Designing a minibinder against a UPF0102 protein

A protein surface that mixes oily side chains with amides and charges poses a chemical problem. A binder gains by covering the oily groups, but each polar group it buries gives up water and needs a new partner. Here the target is the UPF0102 protein HQ494_13995 from Alphaproteobacteria, possibly a single domain of it, and the binder has 73 residues. All structures and outcomes come from comparing computed models, and none is measured.

Target sequence: MAPTAKPAKQKAWRLGHVAELFATWRLRLKGYRIITRRFRSRVGEIDIIARRGDVLVFIEVKARRDAATAAHAISARQKRRITRTAQVFVQAHPSLALMDQRFDAILVSPRRWPVHLVDAWRPGL

Starting binder: MPLRERRAKRAFRAIYKKAYKIYKKKGSKKAYKYFLRQFIKAMKELKKRGFSKKVYERFFRRFEFNLEIFLLP

Folding the sequences together gives this model.
Amino acid sequence: MAPTAKPAKQKAWRLGHVAELFATWRLRLKGYRIITRRFRSRVGEIDIIARRGDVLVFIEVKARRDAATAAHAISARQKRRITRTAQVFVQAHPSLALMDQRFDAILVSPRRWPVHLVDAWRPGL
Amino acid sequence: MPLRERRAKRAFRAIYKKAYKIYKKKGSKKAYKYFLRQFIKAMKELKKRGFSKKVYERFFRRFEFNLEIFLLP
Repeated sequence: MAPTAKPAKQKAWRLGHVAELFATWRLRLKGYRIITRRFRSRVGEIDIIARRGDVLVFIEVKARRDAATAAHAISARQKRRITRTAQVFVQAHPSLALMDQRFDAILVSPRRWPVHLVDAWRPGL
Repeated sequence: MPLRERRAKRAFRAIYKKAYKIYKKKGSKKAYKYFLRQFIKAMKELKKRGFSKKVYERFFRRFEFNLEIFLLP
């Protein structure tokens, strides 16, 4: 059984905040407009909300050891929480309901460039 | 975006705006019923008018996502 928690995990969490800022910058270079960061509601939080063209994008930033492992890091429960939080956001910004919604992940590692997984999951069938 | 799809998107906007007005004035249950009725009607119309499967699925997901907004407290 591998250990579940270490001081390195807390350090990666703090570096995740810095990487979140760099992710924001890189998104802007890709033509995204950042609408808000760290949007909070009673049902959850979304790290980055951005738009590009007719697509409204809800982005989760995950710390990881490598890209393959981190792709499994977003649980079904977390996906549901992010989806509910996105719905709260759109309720508060009804003009944005016209846009197509997309859920992305950005995988952050200290040793590698962040990986942007476009359309990482699709909520509720 | 083709003109037909743009017109369909404007129709969605009108449906959503009216549903939101109902939500604010009459509550979530009435807004949900209105939006669901319009969702069903719109999907039938898109199919009848021969929109591609891709466009149909895009509008289905858009309606589905927004339907649950009216169930929020």

The starting design has no reliably placed pose on the target. Each variant is made from the best design so far and compared with it.

Does L72V, in the binder's tail loop, leave binding intact?

Prediction: No, it impairs binding. Valine is one carbon shorter than leucine, but neither version docks convincingly, so no contact explains the loss.

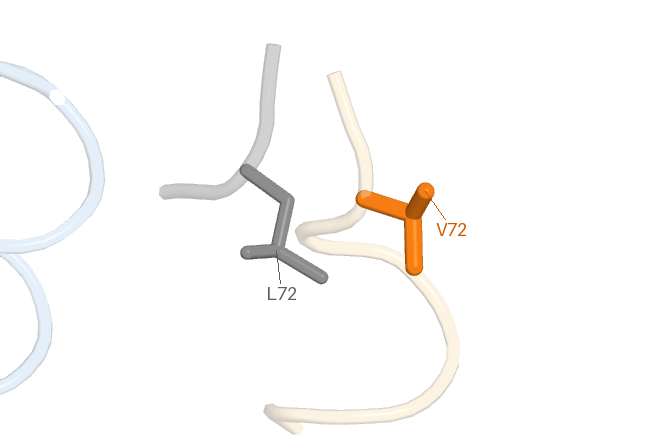
L72V with the old binder laid onto the new pose and no target residue near enough to draw; close-ups show old side chains in gray, new ones in orange and target residues in blue. In every panel, a dashed line is a polar contact in that particular model; the text goes by what most predictions agree on, which may be fewer bonds.

Does the Y16H variant, altered in binder helix 1, lose or gain affinity?

Prediction: It loses affinity. Histidine offers a smaller, more polar ring than tyrosine. The pose remains uncertain, so the cause is unclear.

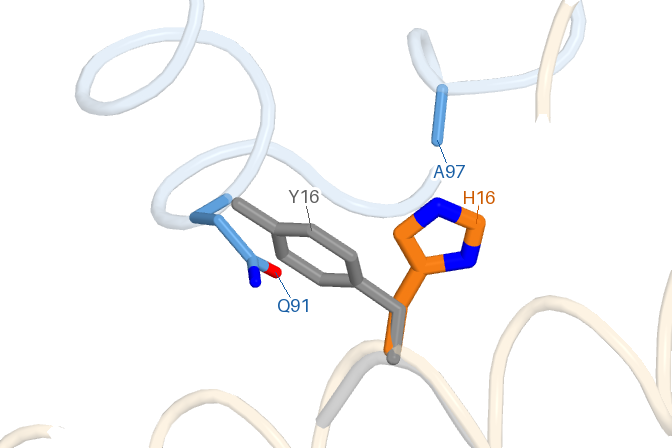
Y16H near target Q91 and A97, with the old binder laid onto the new pose.

What do F65Y in helix 3 and L72D in the tail do to binding?

Prediction: They impair it. Both make an oily side chain more polar, but without a dependable pose neither can be singled out.

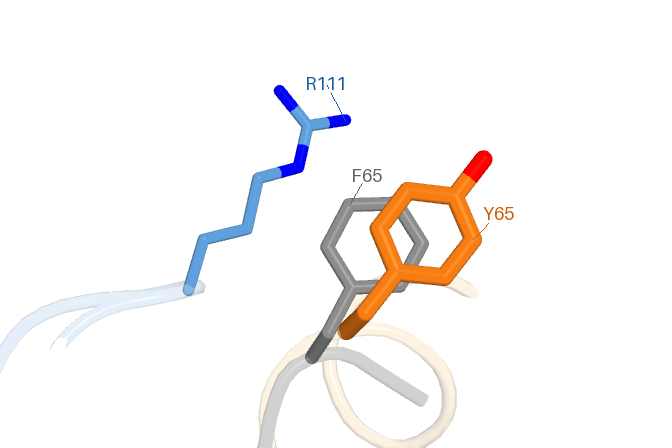
F65Y near target R111, with the old binder laid onto the new pose.

Is a colleague right that R13L with Y16S, both in helix 1, binds more poorly?

Prediction: Yes, it binds more poorly. A positive charge and an aromatic ring disappear together, and the binder still finds no clear position.

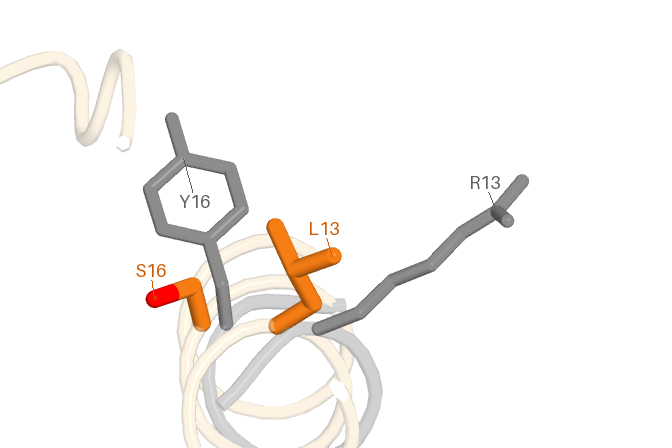
R13L and Y16S, with the old binder laid onto the new pose and no target residue near enough to draw.

Is binding preserved with E68V in helix 3?

Prediction: No, it weakens. Valine removes a negative charge and generally suits helices less well than glutamate, though the unsettled pose leaves the reason open.

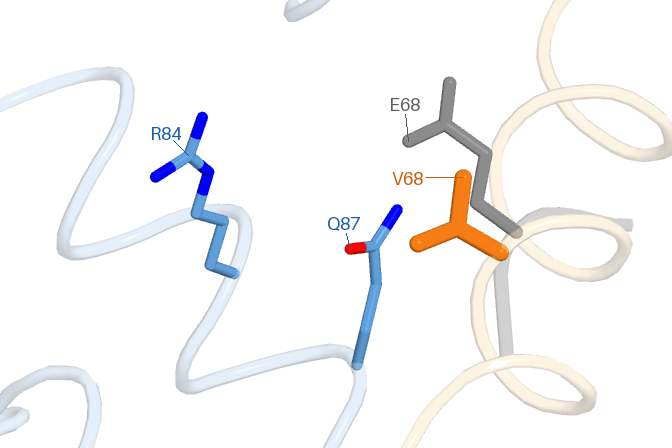
E68V with target R84 and Q87.

Does affinity rise or fall with R13D in helix 1?

Prediction: It rises. A credible pose now appears, with binder D13 resting against target L98. That contact hardly explains the gain. Both proteins are rich in arginine and lysine, so reversing a positive charge may ease their repulsion. R13D is carried forward.

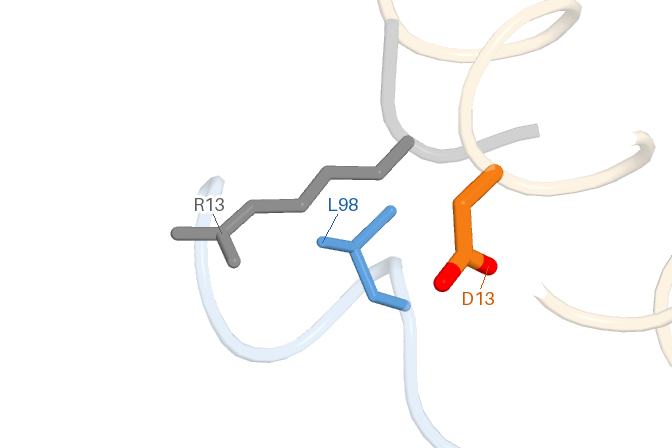
R13D with target L98.

Briefly, how do E68N and I69Y in helix 3 affect binding?

Prediction: They impair it greatly. Beforehand, binder E68 lies against target Q87, and binder I69 against target Q87, V90 and Q91. Afterwards the pose is no longer trustworthy. Tyrosine may be too bulky for the space isoleucine fills, but the two mutations are not tested apart.

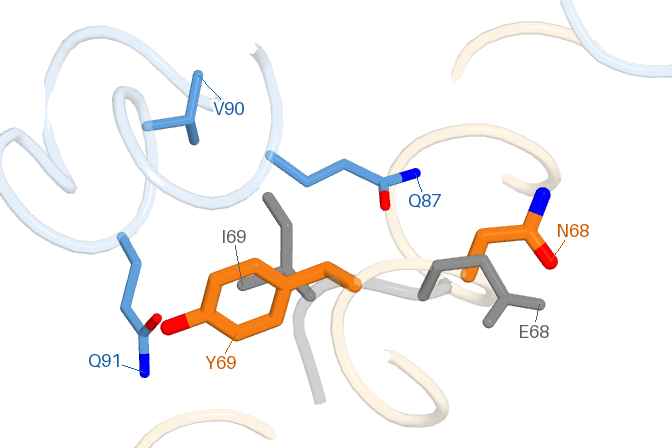
E68N and I69Y with target Q87, V90 and Q91.

Is it true that R62F, in helix 3, makes a poorer binder?

Prediction: Yes, a far poorer one. Binder R62 hydrogen-bonds to the backbone of target L98 and touches target L98 and D100. Phenylalanine's side chain cannot donate that bond, which may be why the defined pose disappears.

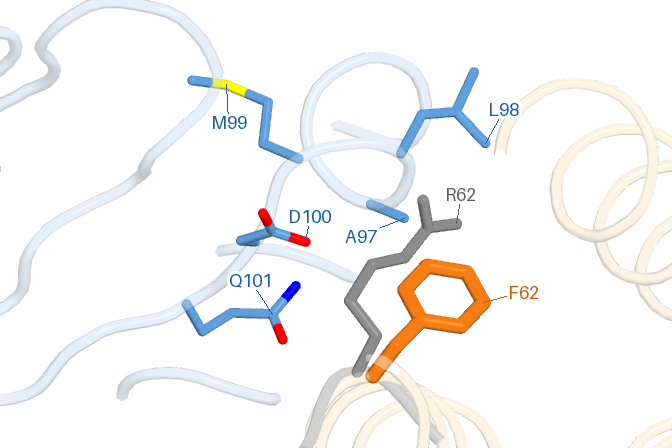
R62F laid onto the earlier design's pose, with target A97, L98, M99, D100 and Q101.

Does binding survive Y16F in helix 1 together with E68G in helix 3?

Prediction: Yes, and it improves greatly. Binder Y16 covers target A97 and L98, while F16 also reaches target P94. Binder G68 only grazes target Q87, where the glutamate had packed, and binder Y20 gains a hydrogen bond to the backbone of target Q91. A ring without a hydroxyl plausibly suits this oily patch, and glycine may let the helix settle closer. The credit cannot be divided, and both mutations are kept.

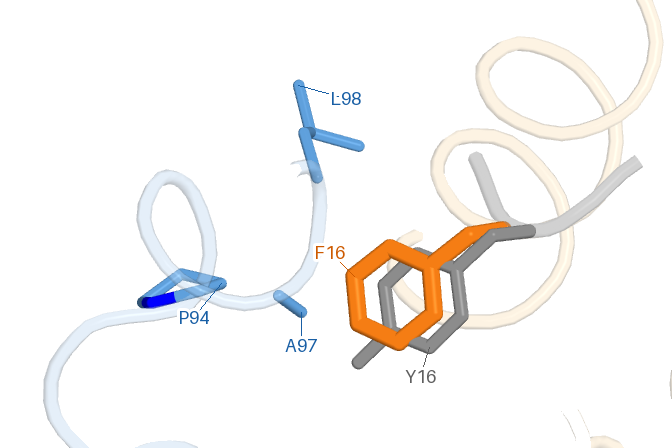
Y16F with target P94, A97 and L98.

Is affinity lost or gained with K25E in helix 1 and S28K in helix 2?

Prediction: It is gained. Neither position touches the target consistently before or after, so contacts offer no explanation. The rearranged charges might steady the binder's own fold. Both mutations join the best design so far.

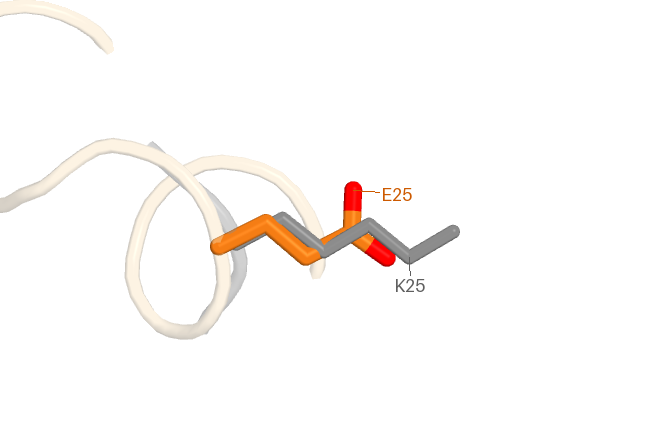
K25E, with no target residue near enough to draw.

What is the effect of R61I and R62H in helix 3?

Prediction: They impair binding severely. Binder R61 forms a salt bridge with target D119, despite lying near the positive target R122. I61 merely leans on target R122 and P123. Binder H62 trades the arginine's bond to the target L98 backbone for bonds to the target A97 and M99 backbones and to target D100 and Q101.

Nearby, binder F65 gains target T83 but loses target F58, while binder R58 and N66 stop packing on target D100 and A97, respectively. The new hydrogen bonds apparently cannot repay the lost salt bridge and disturbed packing.

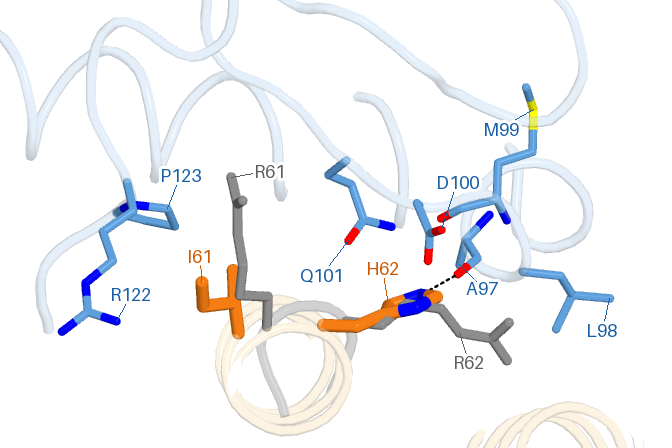
R61I and R62H with target A97 through Q101, R122 and P123.

Would a colleague be right to expect weaker binding from F63M in helix 3?

Prediction: No, binding is comparable. Neither side chain makes lasting contact with the target, and one hydrophobic residue seems able to stand in for the other. The best design so far keeps F63.

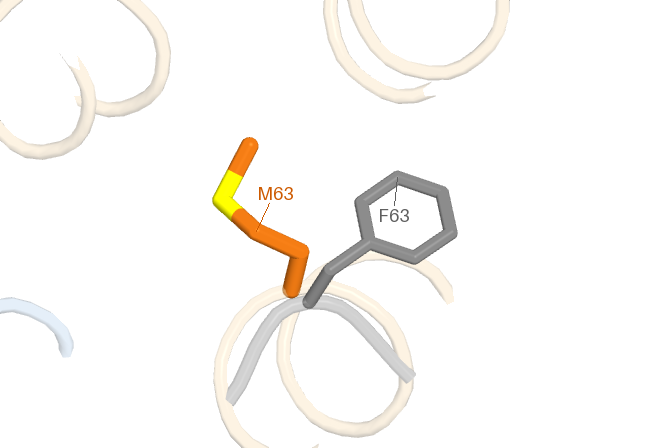
F63M, with no target residue near enough to draw.

Do R62Q in helix 3 and L72V in the tail leave binding intact?

Prediction: Yes, essentially untouched. Binder Q62 hydrogen-bonds to the backbone of target A97, L98 and M99, but lacks the arginine's packing on the last two. Binder V72 retains target Q87 and V88 and exchanges target Q91 for R84, while binder P73 reaches target V43.

Against this, the binder loses its Y23 bond to target Q91, its R61 salt bridge to target D119 and its N66 packing on target A97. Gains and losses seem to cancel, and the pair is not adopted.

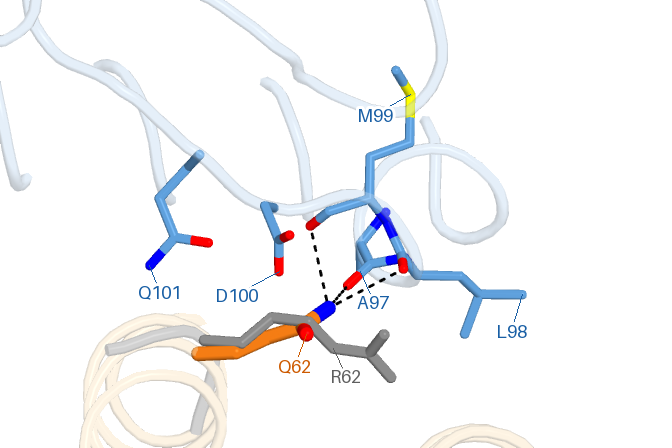
R62Q with target A97, L98, M99, D100 and Q101.

Does R62Q alone lose or gain affinity?

Prediction: It loses affinity. The glutamine makes the same backbone bonds, and again binder R61 loses its salt bridge and N66 its packing. Arginine's long side chain may help seat these neighbors, which extra hydrogen bonds do not achieve. The comparison also suggests that L72V compensates for R62Q, although it is unfavorable in the starting design.

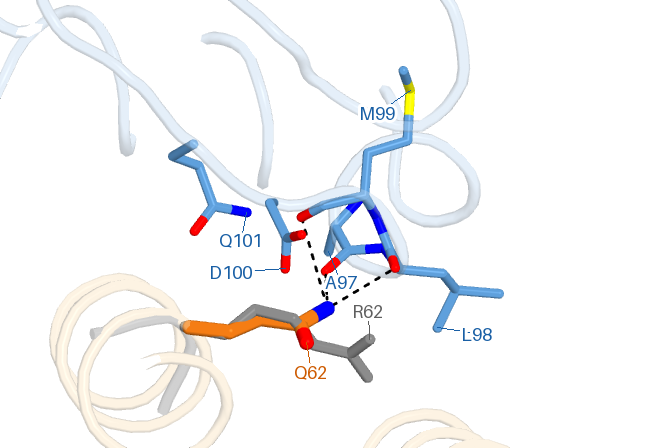
R62Q as a single mutation, with target A97 through Q101.

How does binding respond to R61K in helix 3 with L72F in the tail?

Prediction: It suffers greatly. Binder K61 keeps the salt bridge to target D119 and adds a bond to the target Q101 backbone. However, binder L72 nestles against target Q87, V88 and Q91, whereas F72 only brushes target R84, Q87 and Q91. Binder R62 and N66 also lose packing on target M99 and A97, respectively. The ring may fit poorly, though lysine could share the blame.

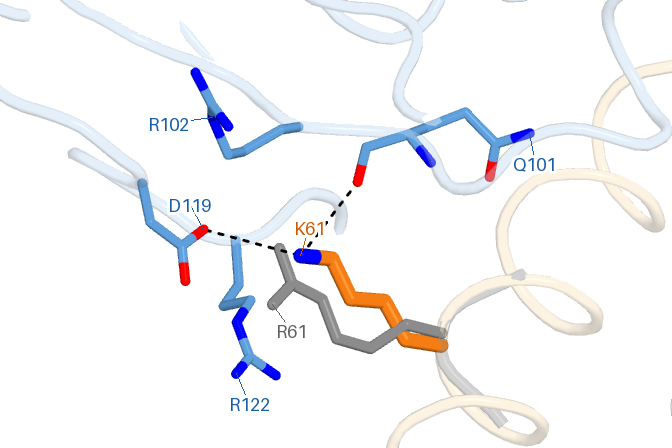
R61K with target Q101, R102, D119 and R122.

Is it true that R58Y with N66T, both in helix 3, binds more poorly?

Prediction: Yes, much more poorly. Binder Y58 still touches target D100, but a hydrogen bond replaces the arginine's salt bridge. Binder N66 packs on target A97 and bonds to its backbone, while T66 makes no steady contact.

Binder R62 takes up a salt bridge to target D100 and bonds to the target A97 and M99 backbones, giving up its packing on target L98. Binder F16 loses target P94, and binder Y20 loses its bond to target Q91. The disruption thus appears to spread to helix 1, though either mutation could be responsible.

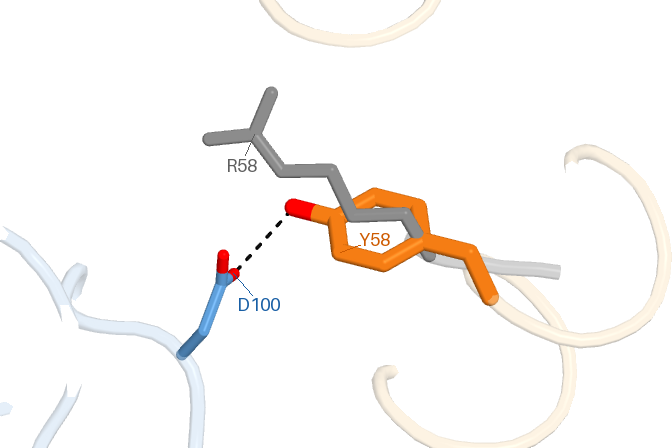
R58Y with target D100.

The best design overall carries R13D, Y16F, K25E, S28K and E68G. It is predicted to bind far better than the start, with a confidently modelled interface.

Final binder: MPLRERRAKRAFDAIFKKAYKIYKEKGKKKAYKYFLRQFIKAMKELKKRGFSKKVYERFFRRFEFNLGIFLLP

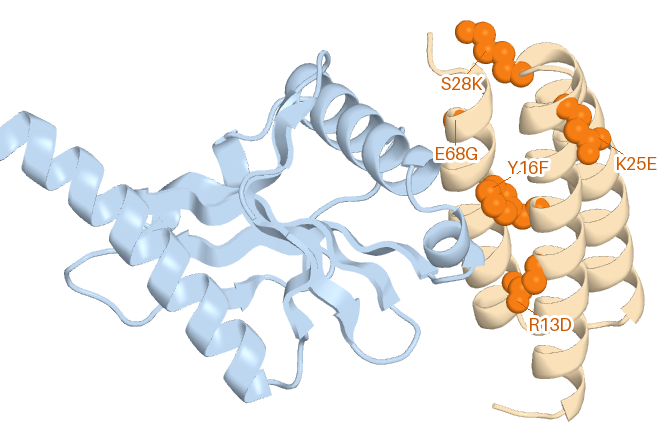
The final complex, with the target in pale blue, the binder in pale orange and side chains that differ from the start as orange spheres.

For this target, the predictions favor hydrophobic packing bordered by well-placed polar groups. In binder helix 1, they favor aspartate at 13 and a nonpolar ring at 16 over target P94, A97 and L98. Binder Y20 and Y23 hydrogen-bond to target Q91, and binder K9 to the target L98 backbone.

In helix 3, binder F65 contacts target F58, A86, Q87, V90, Q101 and F103. Aliphatic side chains at binder 69 and 72 cover the target helix from Q87 to Q91, with glycine tolerated at binder 68. Arginines at binder 58 and 61 pair with target D100 and D119, while binder R62 and N66 bond to the backbone of target L98 and A97, respectively.

The predictions argue against replacing R62, especially with phenylalanine. Where mutations come in pairs, they advise caution over aromatic rings at binder 69 or 72 and over giving up R58, R61 or N66. They do not favor added hydrogen bonds that come at the cost of existing packing and salt bridges.